# Fitting an antibody to a Paraglaciecola toxin

How do you cover a surface where charged groups, histidines and oily side chains sit side by side? Every polar group you bury gives up water and needs something in return. That is the problem posed by our site, on a toxin from Paraglaciecola sp. MB-3u-78.

Here is the target: MKYKLHQEAIEDLKEIGRYTLKHHGKNQRNIYLQGINKHFESLADMPLMGRPRNEIKEGYYSSEYKKHVIFYLIQENFIEVLGVLHETMLPERHL

And here is the starting antibody Fv: VH: EVQLVQSGAEVKEPGSSVKVSCKASGGIFSLYAFSWVRQAPGQGLEWMGVISLLRRTTNYAQKFQGRVTITADESTTTVYMELSSLRSDDTALYYCARLEVLPDNDDSYVAWFDPWGQGTLVTVSS VL: AIRMTQSPSSLSASVGDRVTITCRASQSIGKNLNWYQQKPGKAPKVLIYGADVLQSGVPSRFSGSGSGTDFTLTISRLQPEDFATYYCQQATVDSSSFGGGTKVEIK

The two are predicted to dock like this:
Amino acid sequence: MKYKLHQEAIEDLKEIGRYTLKHHGKNQRNIYLQGINKHFESLADMPLMGRPRNEIKEGYYSSEYKKHVIFYLIQENFIEVLGVLHETMLPERHL
Amino acid sequence: EVQLVQSGAEVKEPGSSVKVSCKASGGIFSLYAFSWVRQAPGQGLEWMGVISLLRRTTNYAQKFQGRVTITADESTTTVYMELSSLRSDDTALYYCARLEVLPDNDDSYVAWFDPWGQGTLVTVSS
Amino acid sequence: AIRMTQSPSSLSASVGDRVTITCRASQSIGKNLNWYQQKPGKAPKVLIYGADVLQSGVPSRFSGSGSGTDFTLTISRLQPEDFATYYCQQATVDSSSFGGGTKVEIK
Repeated sequence: MKYKLHQEAIEDLKEIGRYTLKHHGKNQRNIYLQGINKHFESLADMPLMGRPRNEIKEGYYSSEYKKHVIFYLIQENFIEVLGVLHETMLPERHL
Repeated sequence: EVQLVQSGAEVKEPGSSVKVSCKASGGIFSLYAFSWVRQAPGQGLEWMGVISLLRRTTNYAQKFQGRVTITADESTTTVYMELSSLRSDDTALYYCARLEVLPDNDDSYVAWFDPWGQGTLVTVSS
Repeated sequence: AIRMTQSPSSLSASVGDRVTITCRASQSIGKNLNWYQQKPGKAPKVLIYGADVLQSGVPSRFSGSGSGTDFTLTISRLQPEDFATYYCQQATVDSSSFGGGTKVEIK
């Protein structure tokens, strides 16, 4: 199964990349972006490994990567990544 | 691509309430947080409070605690700010803004406001 | 609450000048400091976030620096469109506060 990025998720990743490059250097940015891409591929292969989030909106799922939380929808032939957020944005302290 | 469009200007009597709307278009409303900021004529920016739709929380600046209420309606993708017991010094331009939160690779994050609504002038007659 | 002290409150400058605006936080905020530009009759616009990260579409003549309590916004070669009021801000997911603003006027 494939994944697609909502425009907002693309912007999230661009901003994370710019910030990480500036504050932590090129190596850390590349490690993070490669790692989150592999996580997206894993979610696409096993979409139900994420946590259902219907309390936020019907059909939403979430999955953790580092201190980030990935929100996505499961479609027939792909997942749609809606956003990449910091864990403090969630009601739960532990994910 | 996200845009915030606010309701029109209001003229209010002292002691009444005002409810300003902020309609969000584009993006994914349920994942956002929104702040309200006001600016009295010729003055600086003053933060009033925030609603996090994802966290389902609100927080208010101490100065406005008890007078301000921030709510949202997901079906219309609209955030509201209601200020009660209006006084002449509440005359100001009221802005809504989306809170952006960018994760760091540690436990930290950075937050800022982008985009902003166009502002709503609330005039409280004396 | 974290108090943000911005200076100067106003300054006069000519096109081409180097302009420096400072912001001091009442306690350490790391790099969690943002800069906004506001032109008359318009909403504020973010220029810099995280102390020194330039927002997309903002000209490279704008730069930010600092960490902890002391922060600086620099405009390396002032342009006609840069005459505006500038605000620093600290923000978290739960709260925010702004500096008092710096009005940059044509000399």

All the structures and binding effects we discuss are computed predictions, not experimental findings. Antibody residues carry H: or L: for the heavy or light chain and are numbered sequentially along each, while target residues have no prefix. Each design is made from, and compared with, the best so far, which we call the parent.

## H:Tyr32→Arg

We begin in CDR-H1 with H:Tyr32→Arg. The starting antibody cannot be placed reliably on the target, so we cannot say what the tyrosine touches. Carrying this mutation, the modelled complex appears far more stable, and we keep it. The arginine forms salt bridges with Glu8 and Asp12, which probably anchor the antibody on this acidic patch.

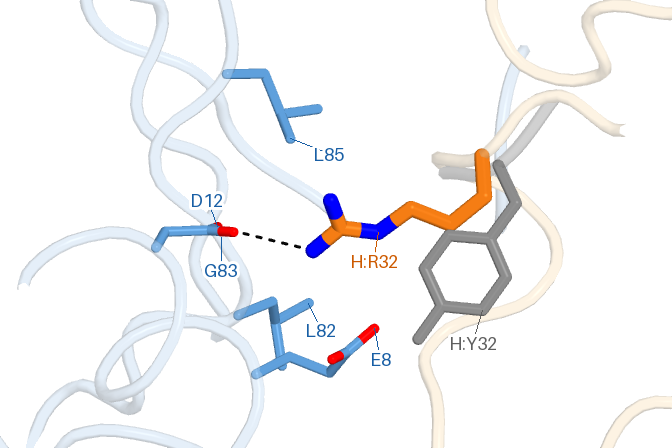
H:Tyr32→Arg near Glu8 and Asp12, with the old side chain gray, the new one orange and target residues blue. Throughout, dashed lines are the polar contacts of just the one model drawn; only those that persist from model to model count as bonds in the text.

## L:Asp52→Asn

In CDR-L2, L:Asp52→Asn changes a residue that rests against Lys22 and hydrogen-bonds to His23. The variant's predicted affinity increases, making it the parent. Asparagine keeps the same partners, so the local contacts do not explain the gain. Farther away, H:Pro103 picks up Ile16 and Leu85 while some other contacts lapse.

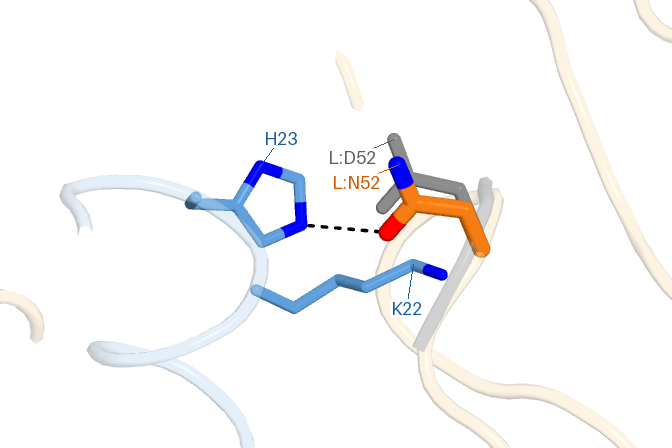
L:Asp52→Asn beside Lys22 and His23.

## H:Ser108→Leu

H:Ser108→Leu replaces a CDR-H3 serine whose backbone hydrogen-bonds to His86. In the model, it appears to impair binding. Leucine only grazes His86 and the bond is gone, suggesting that the larger side chain displaces the loop.

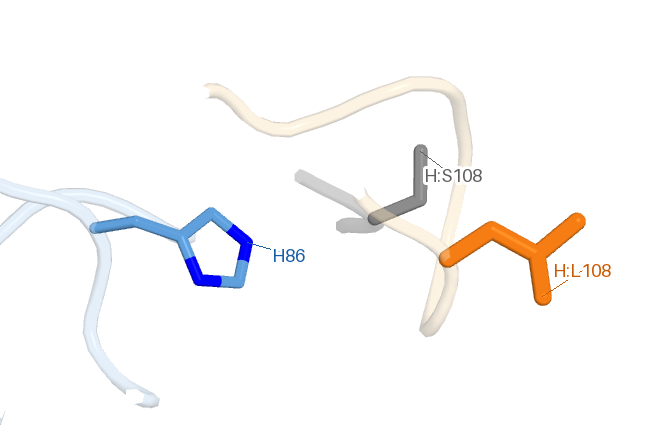
H:Ser108→Leu beside His86.

## H:Arg55→Trp and H:Asp104→Ile

Now we pair H:Arg55→Trp with H:Asp104→Ile. The CDR-H2 arginine bonds to the backbone of Thr88 and Met89 and lies against Met89 and Leu90. The CDR-H3 aspartate touches Tyr19 and hydrogen-bonds to His24.

Relative to the parent, the pair is predicted to strongly disfavor complex formation. Tryptophan still bonds to that backbone, but isoleucine keeps only Tyr19. Losing the polar link to His24 may matter, though we cannot separate the mutations.

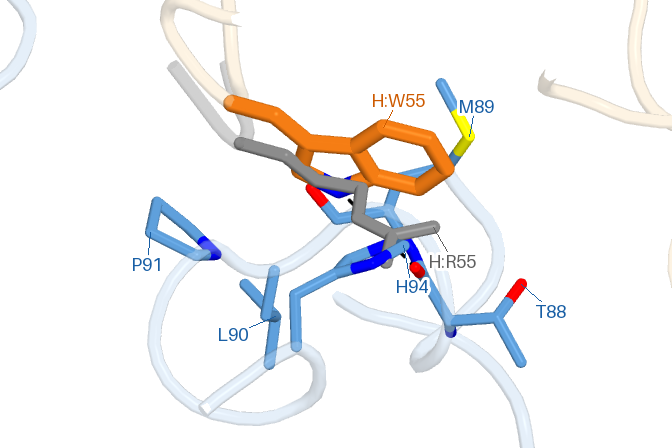
H:Arg55→Trp near Thr88, Met89 and His94.

## H:Glu100→Lys and L:Val93→Ala

H:Glu100→Lys reverses a CDR-H3 charge close to Asp12 and Glu15, while L:Val93→Ala trims a CDR-L3 residue touching Thr88 and Met89. The predicted outcome against the parent is a gain, and both go forward. Lysine makes salt bridges with Asp12 and Glu15, and alanine hardly reaches Met89. Turning repulsion into attraction is a plausible reason, although neither mutation is tested alone.

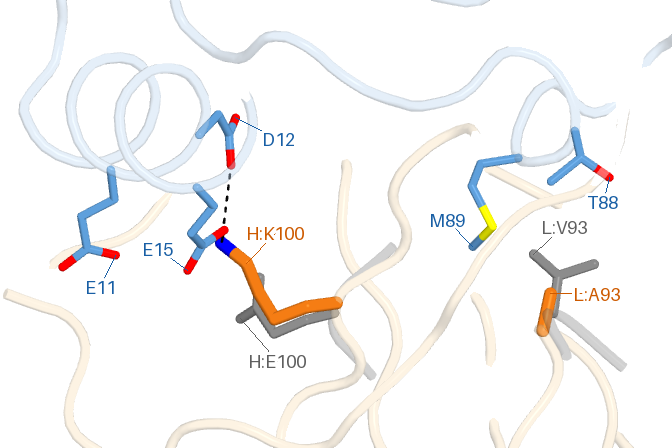
H:Glu100→Lys and L:Val93→Ala with Asp12, Glu15, Thr88 and Met89.

## H:Val101→Ile, H:Leu102→Phe and L:Asn52→Asp

In CDR-H3, H:Val101→Ile enlarges a residue touching His86 and Met89, and H:Leu102→Phe one touching Glu15 and Ile16. L:Asn52→Asp restores the aspartate beside Lys22 and His23. Together they weaken predicted binding. Isoleucine loses His86, phenylalanine adds Tyr19, and aspartate keeps the same partners. Undoing our earlier light-chain gain could account for the loss, so we learn little about the larger side chains.

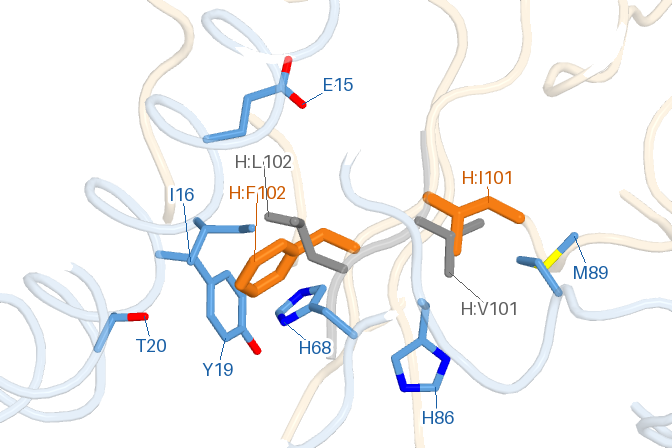
H:Leu102→Phe and H:Val101→Ile with Glu15, Ile16, Tyr19, His86 and Met89.

## H:Asp104→Glu

H:Asp104→Glu lengthens a side chain that, in this parent, touches and hydrogen-bonds to Tyr19. With glutamate, the modelled complex appears less stable. The contact survives but the hydrogen bond does not, and neighboring H:Asn105 loses its packing against His24. Since the charge is unchanged, reach probably matters here.

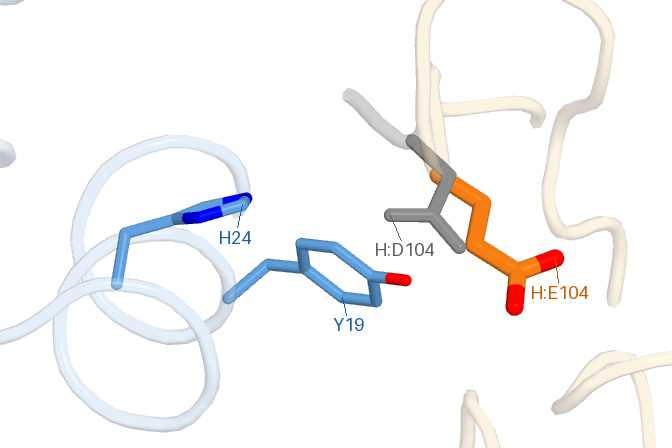
H:Asp104→Glu near Tyr19 and His24.

## H:Leu31→Pro and H:Arg55→Val

H:Leu31→Pro alters a CDR-H1 residue nestled against Tyr60, Phe71 and Leu85, and H:Arg55→Val removes the arginine bonded to Thr88 and Met89. The variant's computed affinity decreases. Proline loses Tyr60, while valine trades the hydrogen bonds for nonpolar contact with Met89, Leu90, Pro91 and His94. Either change could be responsible.

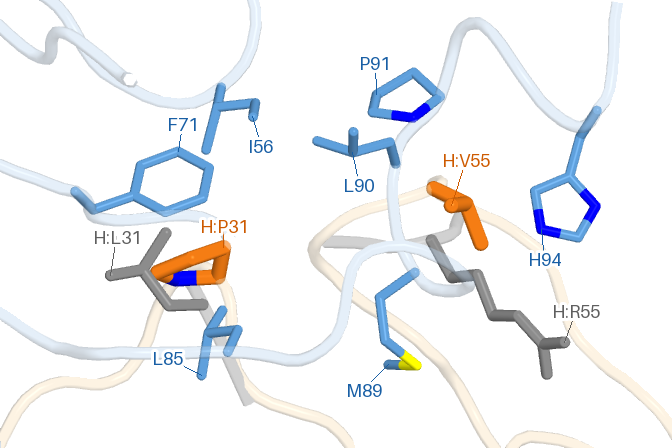
H:Arg55→Val and H:Leu31→Pro with Phe71, Leu85, Met89, Pro91 and His94.

## H:Asp106→Glu and H:Val110→Ile

Back in CDR-H3, H:Asp106→Glu extends a residue with no lasting target partner, and H:Val110→Ile one that leans on Tyr19. The pair appears to have little effect on predicted binding, so the parent stays. The glutamate's backbone bonds to Lys67 and isoleucine remains on Tyr19. There seems to be room for these conservative changes, but no net reward.

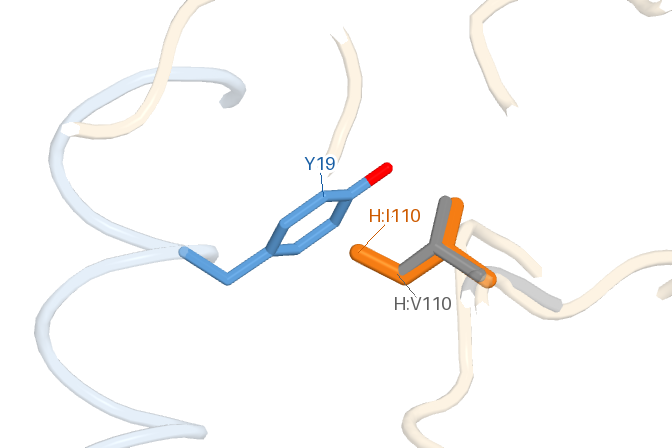
H:Val110→Ile beside Tyr19.

## H:Asn105→His

H:Asn105→His replaces a CDR-H3 residue that touches and hydrogen-bonds to His24. Relative to the parent, it seems to leave modelled complex formation unaffected, and it is not kept. Histidine lies against His24, Gln28 and Tyr32 without that bond, so broader contact may offset the lost polar interaction.

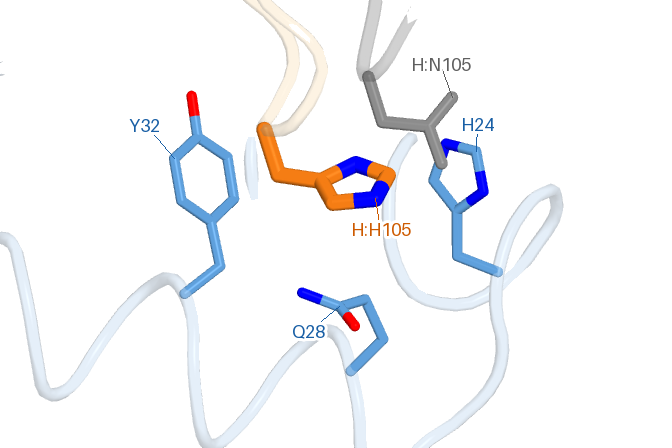
H:Asn105→His near His24, Gln28 and Tyr32, with the parent superimposed on the new pose.

## H:Ser30→Tyr

H:Ser30→Tyr puts a ring where a CDR-H1 serine just brushes Ile56, Lys57 and Tyr60. Against the parent, the computed outcome is a loss. Tyrosine hydrogen-bonds to Lys57 and rests against it and Tyr60, so the contacts do not explain the result. Perhaps accommodating the ring costs more than it returns.

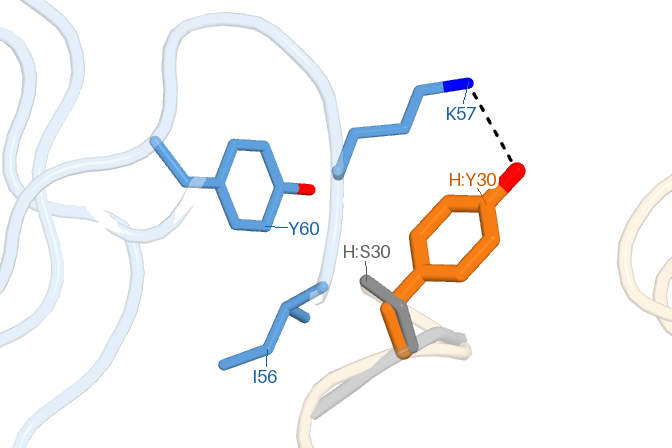
H:Ser30→Tyr near Ile56, Lys57 and Tyr60.

## H:Leu31→Phe and H:Tyr109→Asn

H:Leu31→Phe enlarges the residue facing Tyr60, Phe71 and Leu85, while H:Tyr109→Asn removes a CDR-H3 ring lying on His86 and Thr88. This greatly weakens predicted binding. Phenylalanine keeps the leucine's partners and adds Leu82, but asparagine scarcely reaches Thr88, and H:Ile28 loses Tyr60. Crowding in CDR-H1, a gap over His86, or both may be the cause.

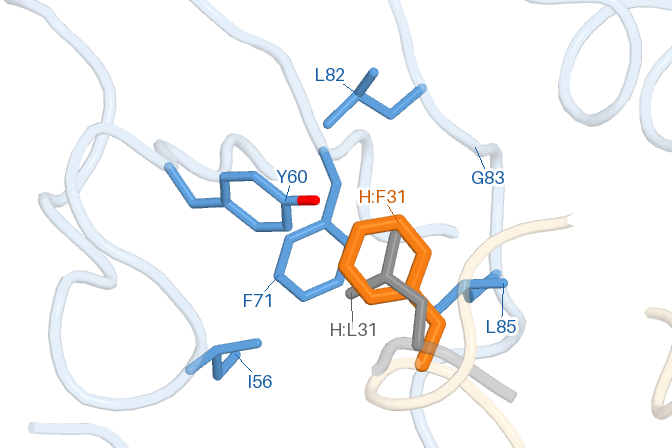
H:Leu31→Phe among Tyr60, Phe71, Leu82 and Leu85.

## H:Leu102→Arg

H:Leu102→Arg brings a positive charge to where leucine touches Glu15 and Ile16. Carrying it, the modelled complex appears less stable than the parent's. Arginine does form salt bridges with Asp12 and Glu15, but notice that H:Lys100 loses its own to Asp12. The positive side chains probably compete for the same acids.

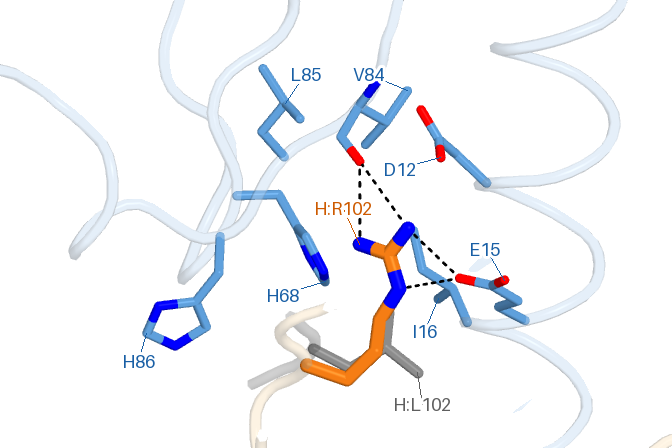
H:Leu102→Arg near Asp12, Glu15 and Ile16.

## H:Ser30→Asn, H:Asp114→Ala and L:Lys31→Tyr

H:Ser30→Asn revisits the serine skimming Ile56, Lys57 and Tyr60. H:Asp114→Ala removes a CDR-H3 acid near Glu15, and L:Lys31→Tyr replaces a CDR-L1 lysine hydrogen-bonded to His23. Predicted affinity increases, and this design becomes the parent.

Asparagine bonds to the backbone of Ile56, alanine has no lasting partner, and tyrosine rests on His23 without the hydrogen bond. Both the new bond and relief of repulsion from Glu15 may help, but we cannot assign the credit.

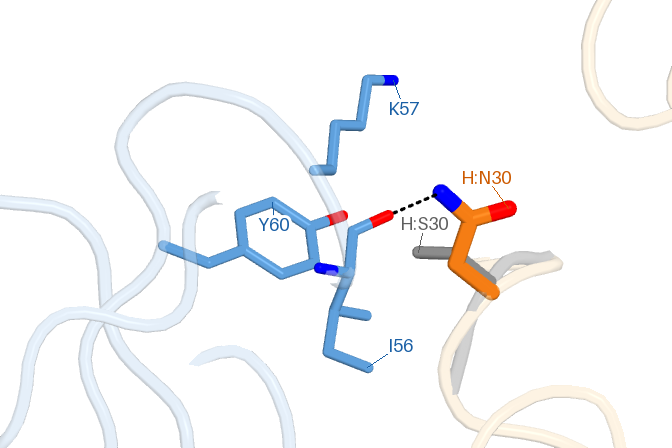
H:Ser30→Asn near Ile56, Lys57 and Tyr60.

## H:Ile28→Arg

H:Ile28→Arg changes a CDR-H1 residue touching His6, Glu8, Tyr60 and Leu82. It appears to have essentially no effect on computed binding, so the parent stays. Arginine gives up Tyr60 and forms salt bridges with Glu8 and Asp12, while H:Arg32 loses Asp12. The new charge seems mostly to take over existing work.

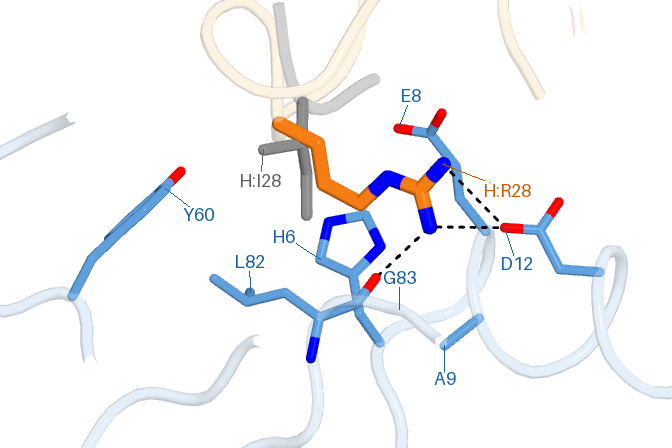
H:Ile28→Arg near His6, Glu8, Asp12 and Leu82.

## H:Leu54→Trp

In CDR-H2, H:Leu54→Trp enlarges a residue seated among Ile56, Phe71, Met89 and Pro91. Relative to the parent, it is predicted to disfavor complex formation. Tryptophan keeps Phe71 but otherwise shifts to Leu85 and His86, and H:Arg55 loses its backbone bond with Met89. The ring is probably too large for the leucine's seat.

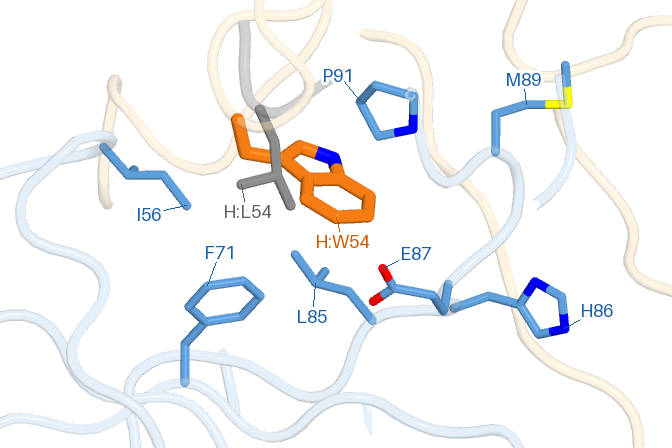
H:Leu54→Trp among Ile56, Phe71, Leu85, His86, Met89 and Pro91.

## H:Tyr109→Phe and L:Tyr49→Leu

H:Tyr109→Phe takes the hydroxyl off the ring covering His86 and Thr88. L:Tyr49→Leu replaces a framework tyrosine that touches Glu15 and Tyr19 and bonds to the Glu15 backbone. The predicted binding outcome is a loss. Phenylalanine retains only His86, and leucine hardly reaches Glu15 or Tyr19. Either tyrosine, or both, may be needed for a close fit.

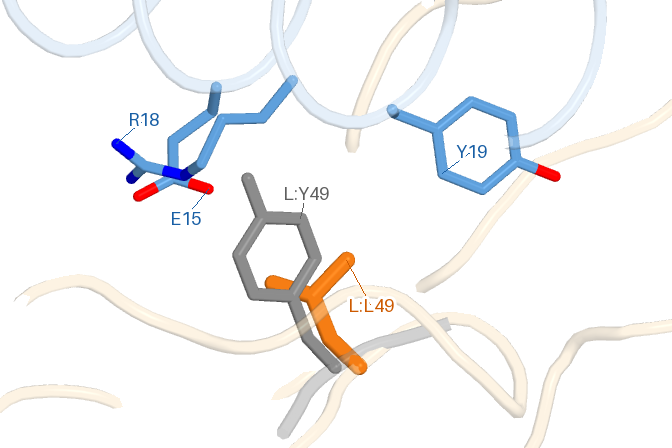
L:Tyr49→Leu near Glu15, Arg18 and Tyr19.

## H:Ile28→Ser

H:Ile28→Ser shrinks the side chain against His6, Glu8, Tyr60 and Leu82. It has no appreciable effect on predicted binding and is not kept. Serine gives up that packing and bonds to Glu8 through its own backbone. With arginine also tolerated, the isoleucine's contacts seem dispensable.

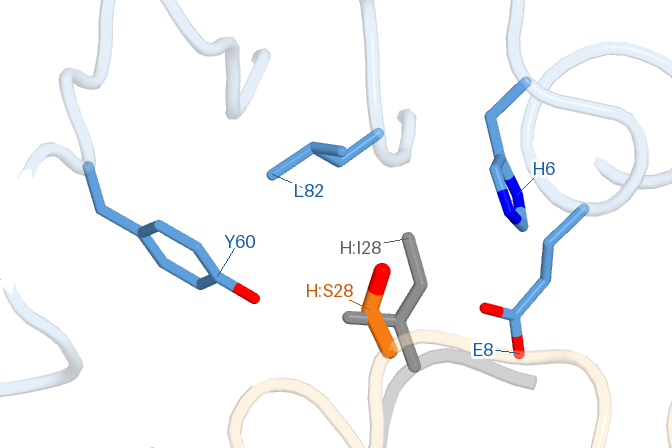
H:Ile28→Ser near His6, Glu8, Tyr60 and Leu82.

## The mutations taken together

Our best design combines H:Ser30→Asn, H:Tyr32→Arg, H:Glu100→Lys, H:Asp114→Ala, L:Lys31→Tyr, L:Asp52→Asn and L:Val93→Ala. Its interface is modelled with confidence, and it is predicted to bind far better than the start.

Here is its sequence: VH: EVQLVQSGAEVKEPGSSVKVSCKASGGIFNLRAFSWVRQAPGQGLEWMGVISLLRRTTNYAQKFQGRVTITADESTTTVYMELSSLRSDDTALYYCARLKVLPDNDDSYVAWFAPWGQGTLVTVSS VL: AIRMTQSPSSLSASVGDRVTITCRASQSIGYNLNWYQQKPGKAPKVLIYGANVLQSGVPSRFSGSGSGTDFTLTISRLQPEDFATYYCQQATADSSSFGGGTKVEIK

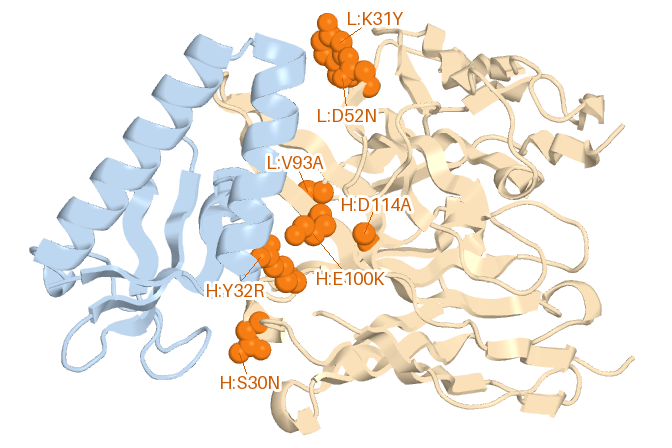
The whole final complex, with the target pale blue, the antibody pale orange and side chains that differ from the start as orange spheres.

So what does this target want? Above all, the predictions favor positive charge facing Glu8, Asp12 and Glu15. H:Arg32 has the clearest support, and it is joined by H:Arg98 and H:Lys100, with a neutral residue at H:114. Further arginines that compete for those acids bring nothing at H:28 and a loss at H:102.

On the nonpolar surfaces, the predictions favor medium-sized side chains: H:Leu31 and H:Leu54 around Phe71, and H:Leu102 and H:Pro103 on Ile16. They also favor keeping H:Tyr109 over His86 and Thr88 and L:Tyr49 against Glu15 and Tyr19, although these tyrosines, like H:Leu31, change only alongside other mutations.

Among the polar contacts, the favored arrangement has H:Arg55 along the backbone of Thr88 and Met89, a short H:Asp104 by Tyr19 and His24, and a neutral L:Asn52 at His23. There is some freedom at H:28 and H:105. What the predictions tell us to avoid is bulk at H:30, H:54 and H:108, and new contacts that come at the expense of those already in place.